Side-chain swaps in a nanobody against an AraC-type DNA-binding protein

The target was an AraC-type DNA-binding protein from Belliella: MLEENSNYKNFDLNLYTFAKMLGLSPRALSKIIHDSVKIGFRQFLNQFRIKKAIEFIQRHKDVYRVQKYAALVGYSSRVAFLNDFKNHLGQSPEIYLKLLSNIK

The starting nanobody, numbered sequentially along its chain, was: QVQLVESGGGLVQPGGSLRLSCAASGSISNILNMGWYRQAPGEQRESVASMLEVGVAIYADSVKGRFTISRDNAKNTVALQMNSLKPEDTAVYYCHAVSAVGYSLSQYWGQGTQVTVSS

Predicted complex (target, then binder):
Amino acid sequence: MLEENSNYKNFDLNLYTFAKMLGLSPRALSKIIHDSVKIGFRQFLNQFRIKKAIEFIQRHKDVYRVQKYAALVGYSSRVAFLNDFKNHLGQSPEIYLKLLSNIK
Amino acid sequence: QVQLVESGGGLVQPGGSLRLSCAASGSISNILNMGWYRQAPGEQRESVASMLEVGVAIYADSVKGRFTISRDNAKNTVALQMNSLKPEDTAVYYCHAVSAVGYSLSQYWGQGTQVTVSS
């Protein structure tokens, strides 16, 4: 039984909470993200989630179904995940997973 | 279980340099930000430097130009190169990570490493 852990707490995923964790005002964090990547916080989070989904798919291939990969990176809507994934990679996650599963 | 493991603290003369390192171990995913806070005696913990997953560094004004943060996303590590150290940099330095899982943010803290800059 492990009792000494890192200081861990769960918080709602939003701009205010994230900014607080970084020691910034929400306005400052929003500006940093916008100036750096030319998108809003929601789009920034979705790009990050899709990149992580690609990493998980590459690692685990057909071990999980597409819906599981979507959930692992924070999507509750399969349709939203499919759209964002296709916008990012140019292919649906189903096709991408199939291609990876056929590669030696 | 997730642990942040720090190293690199110590005693240094004013004008000297130190490099802090931190690695996240365990099943941690979707790390949005990794970086460093510090706390001097009698003061509140303050952000020093951090790096978003997309490679954007965020520095406190007091360390800009002297400290450089780097992050290896594949290894879940962050390092802080501290140059031109001053007595006011003396503090316990804590590694800090923020991850996203589902609709929640989780933050993790290391146990801290002492940095002392003798005057």

All structures and outcomes were predicted, with each verdict resting on a computed interface score rather than an experiment.

1. The first round made the swap Q107->V in the binder's CDR3. The starting design, as the current lead, could not be placed reliably on the target, so none of its contacts could be assigned. The variant ranked lower and was dropped. Its placement was also uncertain, leaving the loss unexplained.

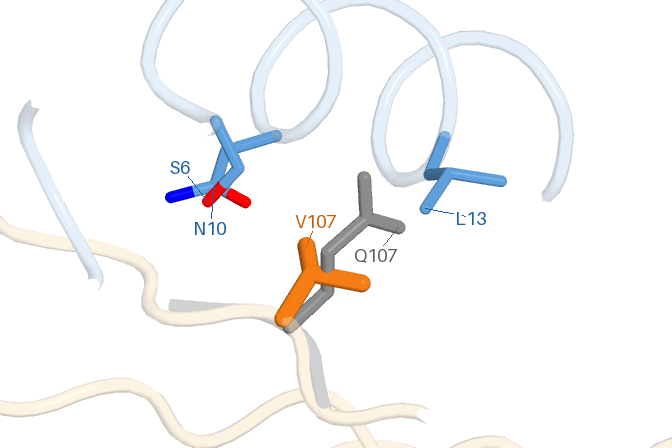
Binder Q107->V near target S6, N10 and L13, with the old binder laid onto the new pose, the old side chain gray, the new one orange and target residues blue. Dashes in these pictures mark polar contacts in a single prediction; the discussion ignores those that don't recur across predictions.

2. The same glutamine, with no known partners, was changed by Q107->H. This swap was expected to reduce affinity and was discarded. No dependable pose emerged to show why glutamine was preferred to either replacement.

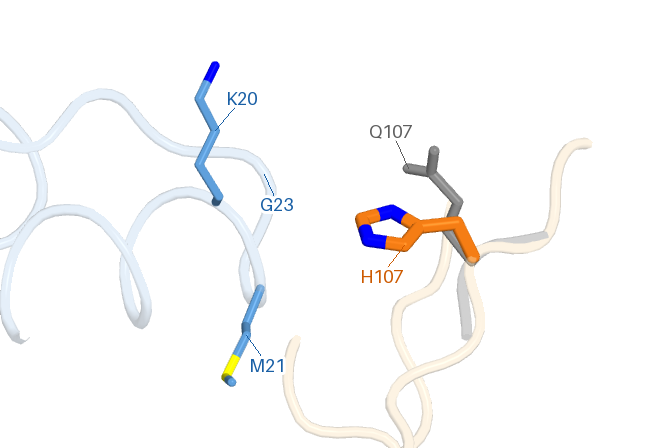
Binder Q107->H near target K20, M21 and G23, with the old binder laid onto the new pose.

3. In CDR1, L32->Y replaced a leucine of undetermined contacts with a hydroxyl-bearing aromatic ring. The variant was inferior by the score and was not kept. Its binding mode remained unresolved.

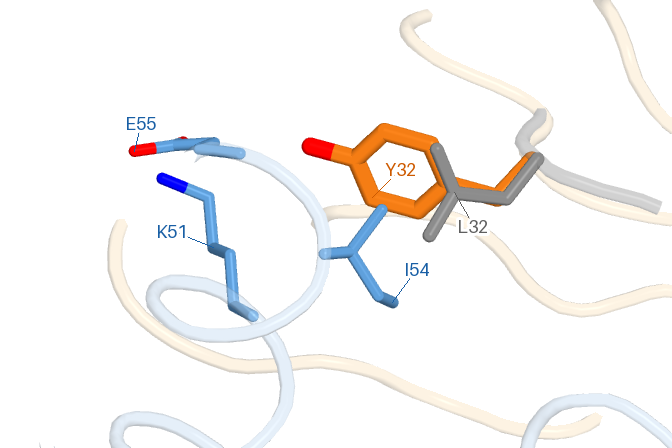
Binder L32->Y near target K51, I54 and E55, with the old binder laid onto the new pose.

4. N30->T exchanged a CDR1 asparagine, its partners unknown, for another small polar residue. The ranking hardly moved and the pose stayed uncertain, so the starting design remained the current lead.

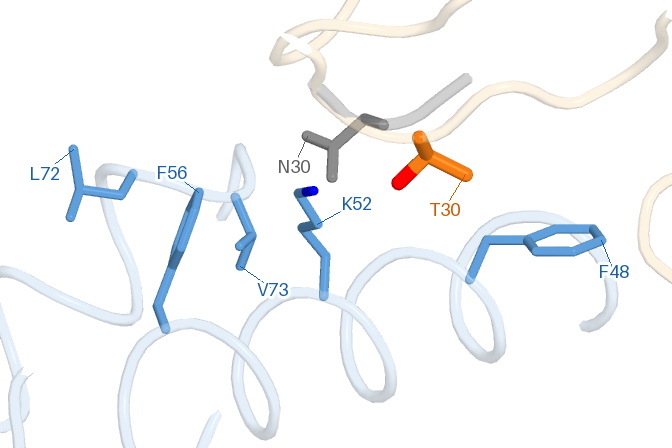
Binder N30->T with target F48, K52, F56, L72 and V73.

5. Y108->H put a smaller ring in place of a CDR3 tyrosine with no assignable contacts. Predicted affinity was about the same, again without a trustworthy pose, and the swap was left out.

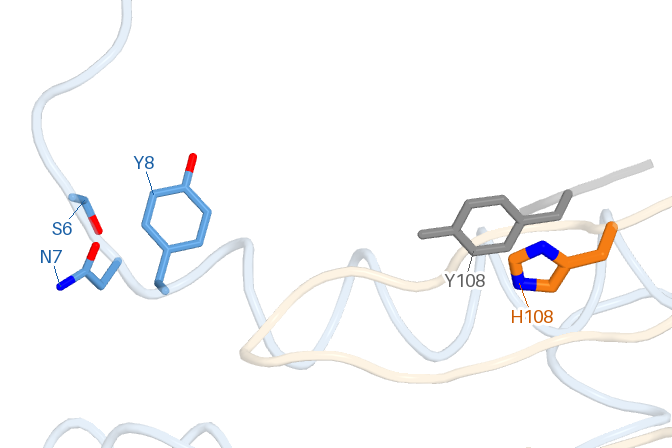
Binder Y108->H with target S6, N7 and Y8.

6. This round combined N30->I and Y108->M, putting nonpolar side chains at two binder positions of unknown surroundings. The pair ranked about level with the current lead and was not retained. The nanobody still had no settled site.

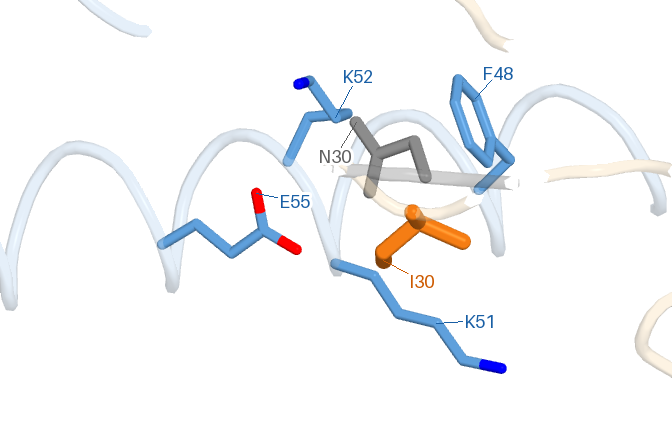
Binder N30->I near target F48, K51, K52 and E55, with the old binder laid onto the new pose.

7. G102->L added a hydrophobic side chain at a CDR3 glycine whose contacts were undefined. Little change in affinity was expected. The placement remained doubtful, and glycine stayed.

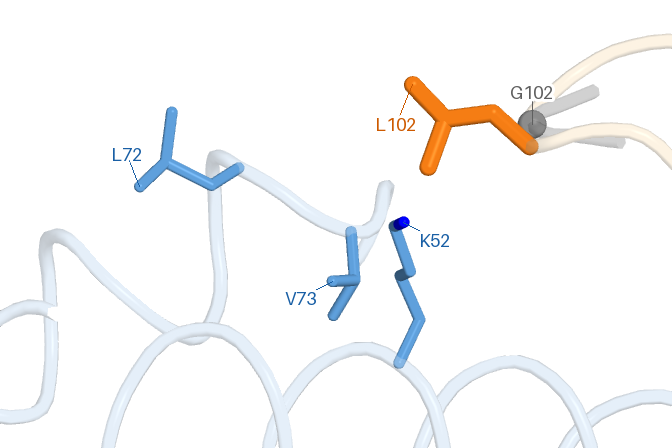
Binder G102->L near target K52, L72 and V73, with the old binder laid onto the new pose.

8. L32->I replaced the CDR1 leucine, still without defined partners, with its beta-branched isomer. The variant was comparable by the score and was set aside. It could not be positioned reliably either.

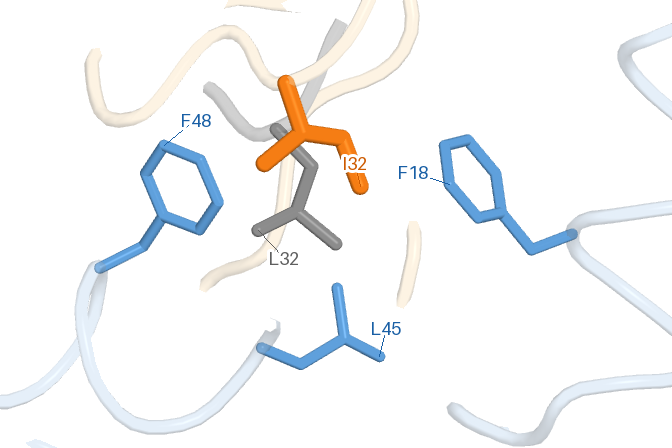
Binder L32->I with target F18, L45 and F48.

9. L32->F replaced that same unplaced leucine with a plain aromatic ring. The variant was expected to be a far stronger binder and became the current lead. A confident pose appeared, with binder F32 nestled among target F18, F41, F44, L45 and F48. These helical residues formed a hydrophobic patch that a phenyl ring probably filled better than leucine or isoleucine. Tyrosine may have fared poorly because its hydroxyl would be costly to bury there.

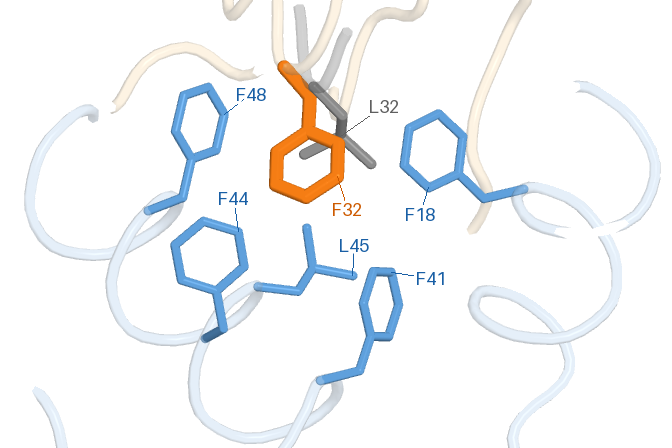
Binder L32->F with target F18, F41, F44, L45 and F48.

10. N30->I was paired with A100->V in CDR3. In the current lead, binder N30 lay against target F48 and K52, and binder A100 against target F48. The variant ranked far lower and was rejected. Its pose was no longer reliable. Valine may have crowded a tight site, but neither swap was tested alone on this lead, and the neutral result involving N30->I in round 6 came before there was a defined interface to disturb.

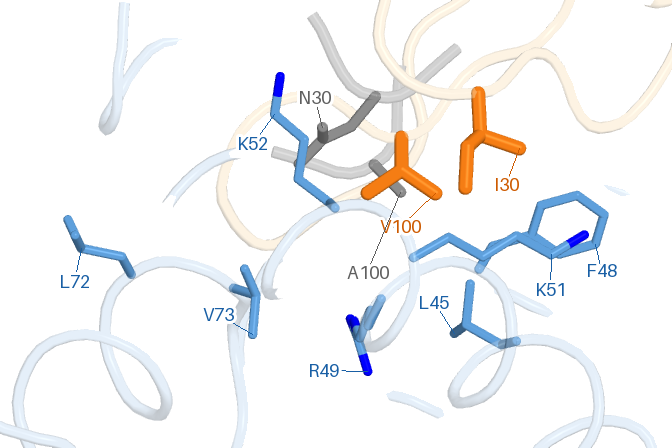
Binder N30->I and A100->V with target L45, F48, R49, K51, K52, L72 and V73.

11. A100->G removed the methyl group of the binder alanine that rested on target F48. The swap was expected to reduce affinity greatly and was dropped. Confidence in the pose was lost, perhaps because glycine gave up a snug contact and made CDR3 more flexible.

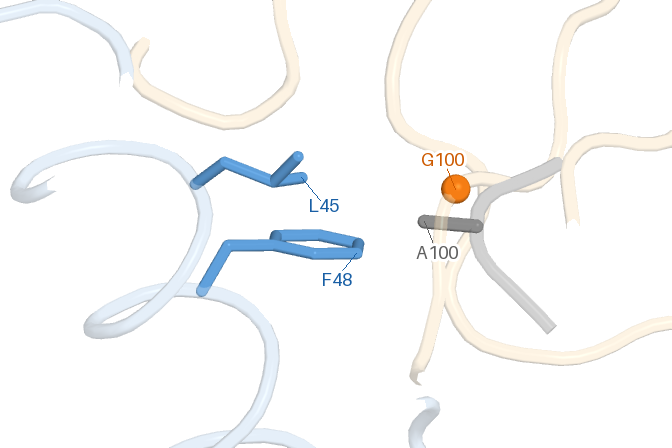
Binder A100->G near target L45 and F48, with the variant laid onto the earlier design's pose.

12. I31->F enlarged a CDR1 residue that only grazed target F48. Superior by the score, this variant became the current lead. Binder F31 still made only marginal contact with target F48, so the benefit was probably indirect. The backbones of binder S29 and A100 gained hydrogen bonds to target K52 and R49, respectively, and binder V101 reached target F56. Meanwhile, binder N30 lost its packing against target F48 and K52, and binder V98 left target F18. The ring may have shifted how the loops sat.

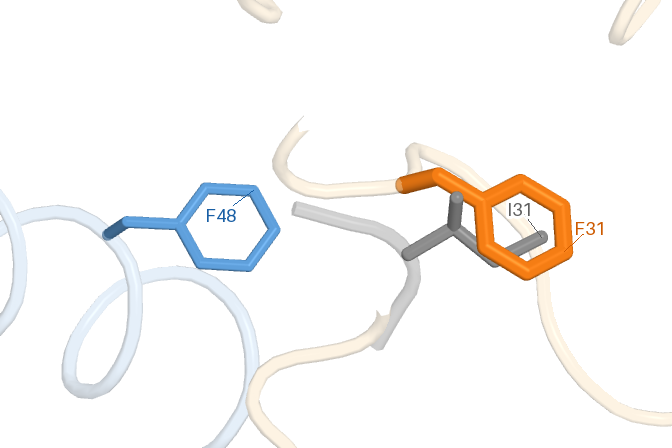
Binder I31->F with target F48.

13. N33->L in CDR1 was made together with L52->F in CDR2. Binder N33 had touched target F18, and binder L52 had touched target F18 and F44. The pair was expected to enhance affinity and was carried forward. Binder L33 stayed on target F18, while binder F52 met target L22, L29, I33, F41 and F44. Binder I58 also gained target L24, and binder V98 gained target F18 and M21. Backbone hydrogen bonds from binder S29 to target K52 and from binder Y103 to target R49 disappeared, as did the contact of binder L105 with target N14. Broader hydrophobic coverage probably outweighed these losses, although neither swap could be credited alone.

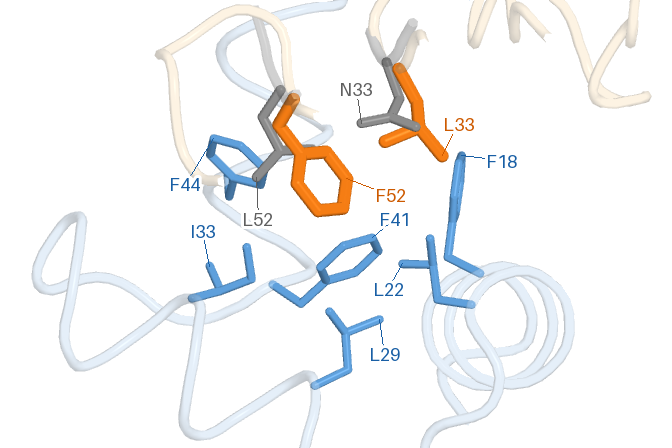
Binder L52->F and N33->L with target F18, L22, L29, I33, F41 and F44.

14. N30->S shortened a binder residue whose backbone was hydrogen-bonded to target K52. The ranking was essentially unchanged, and the current lead stood. Serine also bonded to target K52, and binder S29 gained a hydrogen bond to target E55. Such bonds compete with water, which may explain why an extra one brought no clear benefit.

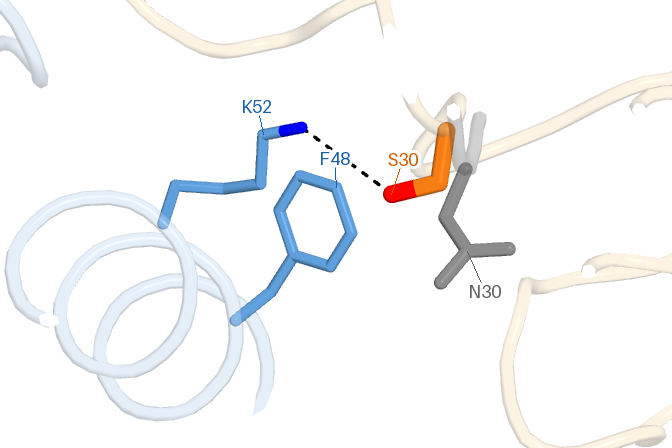
Binder N30->S with target F48 and K52.

15. F32->V put a small branched side chain in place of the binder ring that contacted target F18, F41, F44, L45 and F48. A far weaker binder was expected, and the swap was rejected. Valine reached only target F18 and F48. Binder F52 picked up target F18, but binder S47 and V56 parted from target L22 and S36, respectively, and binder A100 lost its backbone bond to target R49. Underfilling the patch seemed to loosen the wider interface.

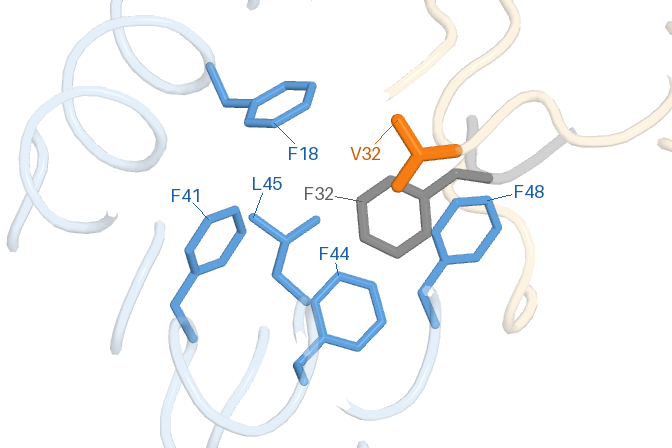
Binder F32->V with target F18, F41, F44, L45 and F48.

16. V56->P altered a CDR2 valine that leaned on target S36. The variant ranked alongside the current lead and was not adopted. Proline kept that contact and added target I32 and I33. The contacts did not explain why this wider reach yielded no gain.

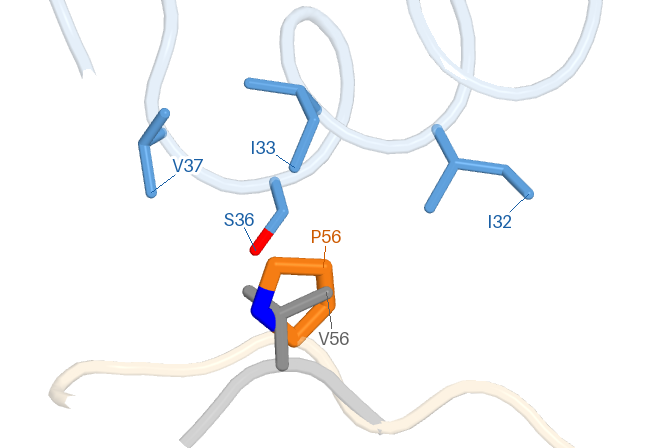
Binder V56->P with target I32, I33, S36 and V37.

17. E53->D in CDR2 was combined with Y103->E in CDR3. Binder E53 had lain against target F48 and formed a salt bridge with target K51, while binder Y103 had touched target S76. Predicted affinity barely changed, and neither swap was kept. Aspartate preserved both interactions, binder E103 found no stable partner, and the backbone of binder S29 regained its bond to target K52. The shorter acid apparently sufficed, and the tyrosine contact probably mattered little.

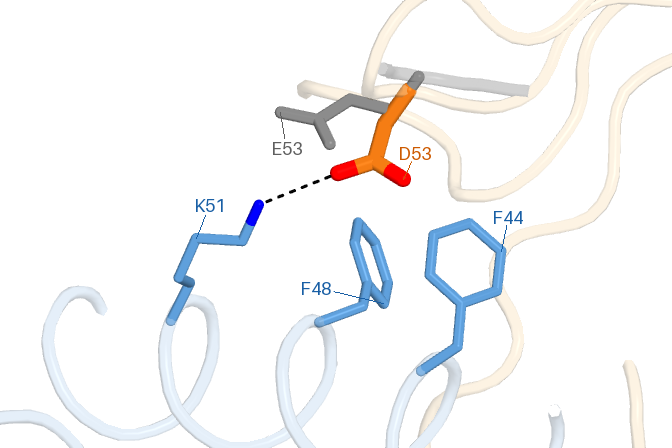
Binder E53->D with target F44, F48 and K51.

18. F32->I substituted isoleucine for the binder ring seated among target F18, F41, F44, L45 and F48. The variant ranked lower, so phenylalanine stayed. Isoleucine held target F18, F44 and F48 but missed F41 and L45, while binder F52 gained target F18. Its reach lay between those of valine and phenylalanine, as did its outcome, suggesting that fuller nonpolar coverage of this patch was rewarded.

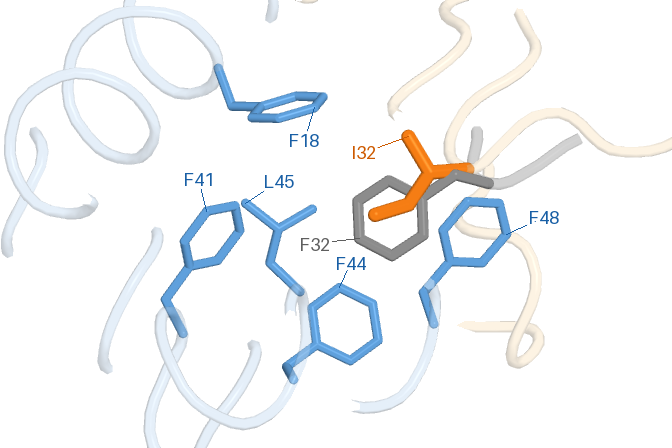
Binder F32->I with target F18, F41, F44, L45 and F48.

The best design overall came from round 13 and carried I31->F, L32->F, N33->L and L52->F. It ranked far higher than the start and had a confidently predicted interface. Its sequence was: QVQLVESGGGLVQPGGSLRLSCAASGSISNFFLMGWYRQAPGEQRESVASMFEVGVAIYADSVKGRFTISRDNAKNTVALQMNSLKPEDTAVYYCHAVSAVGYSLSQYWGQGTQVTVSS

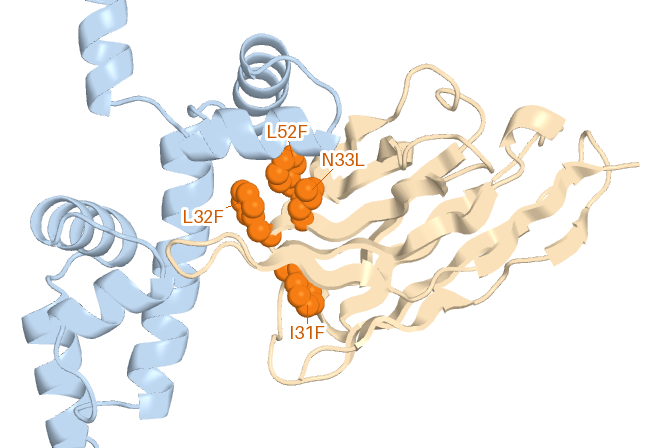
The whole final complex, with the target pale blue, the binder pale orange and side chains that differ from the start as orange spheres.

Above all, the predictions favored phenylalanine at binder position 32, facing the target's hydrophobic patch of F18, F41, F44, L45 and F48. They also favored binder L33 and F52 as a pair, extending nonpolar coverage to target L22, L29 and I33, and binder F31, probably for an indirect effect on the loops. Alanine was preferred at binder position 100, where the backbone bonded to target R49. Either acid at binder position 53 could pair with target K51, although the need for that charge was untested. Binder positions 30, 56 and 103 tolerated serine, proline and glutamate, respectively, without gain.

The predictions argued against aliphatic residues or tyrosine at binder position 32, glycine at 100, and the combination of I30 with V100. Valine and histidine at binder position 107 were also disfavored, though only in the starting design, whose pose was uncertain.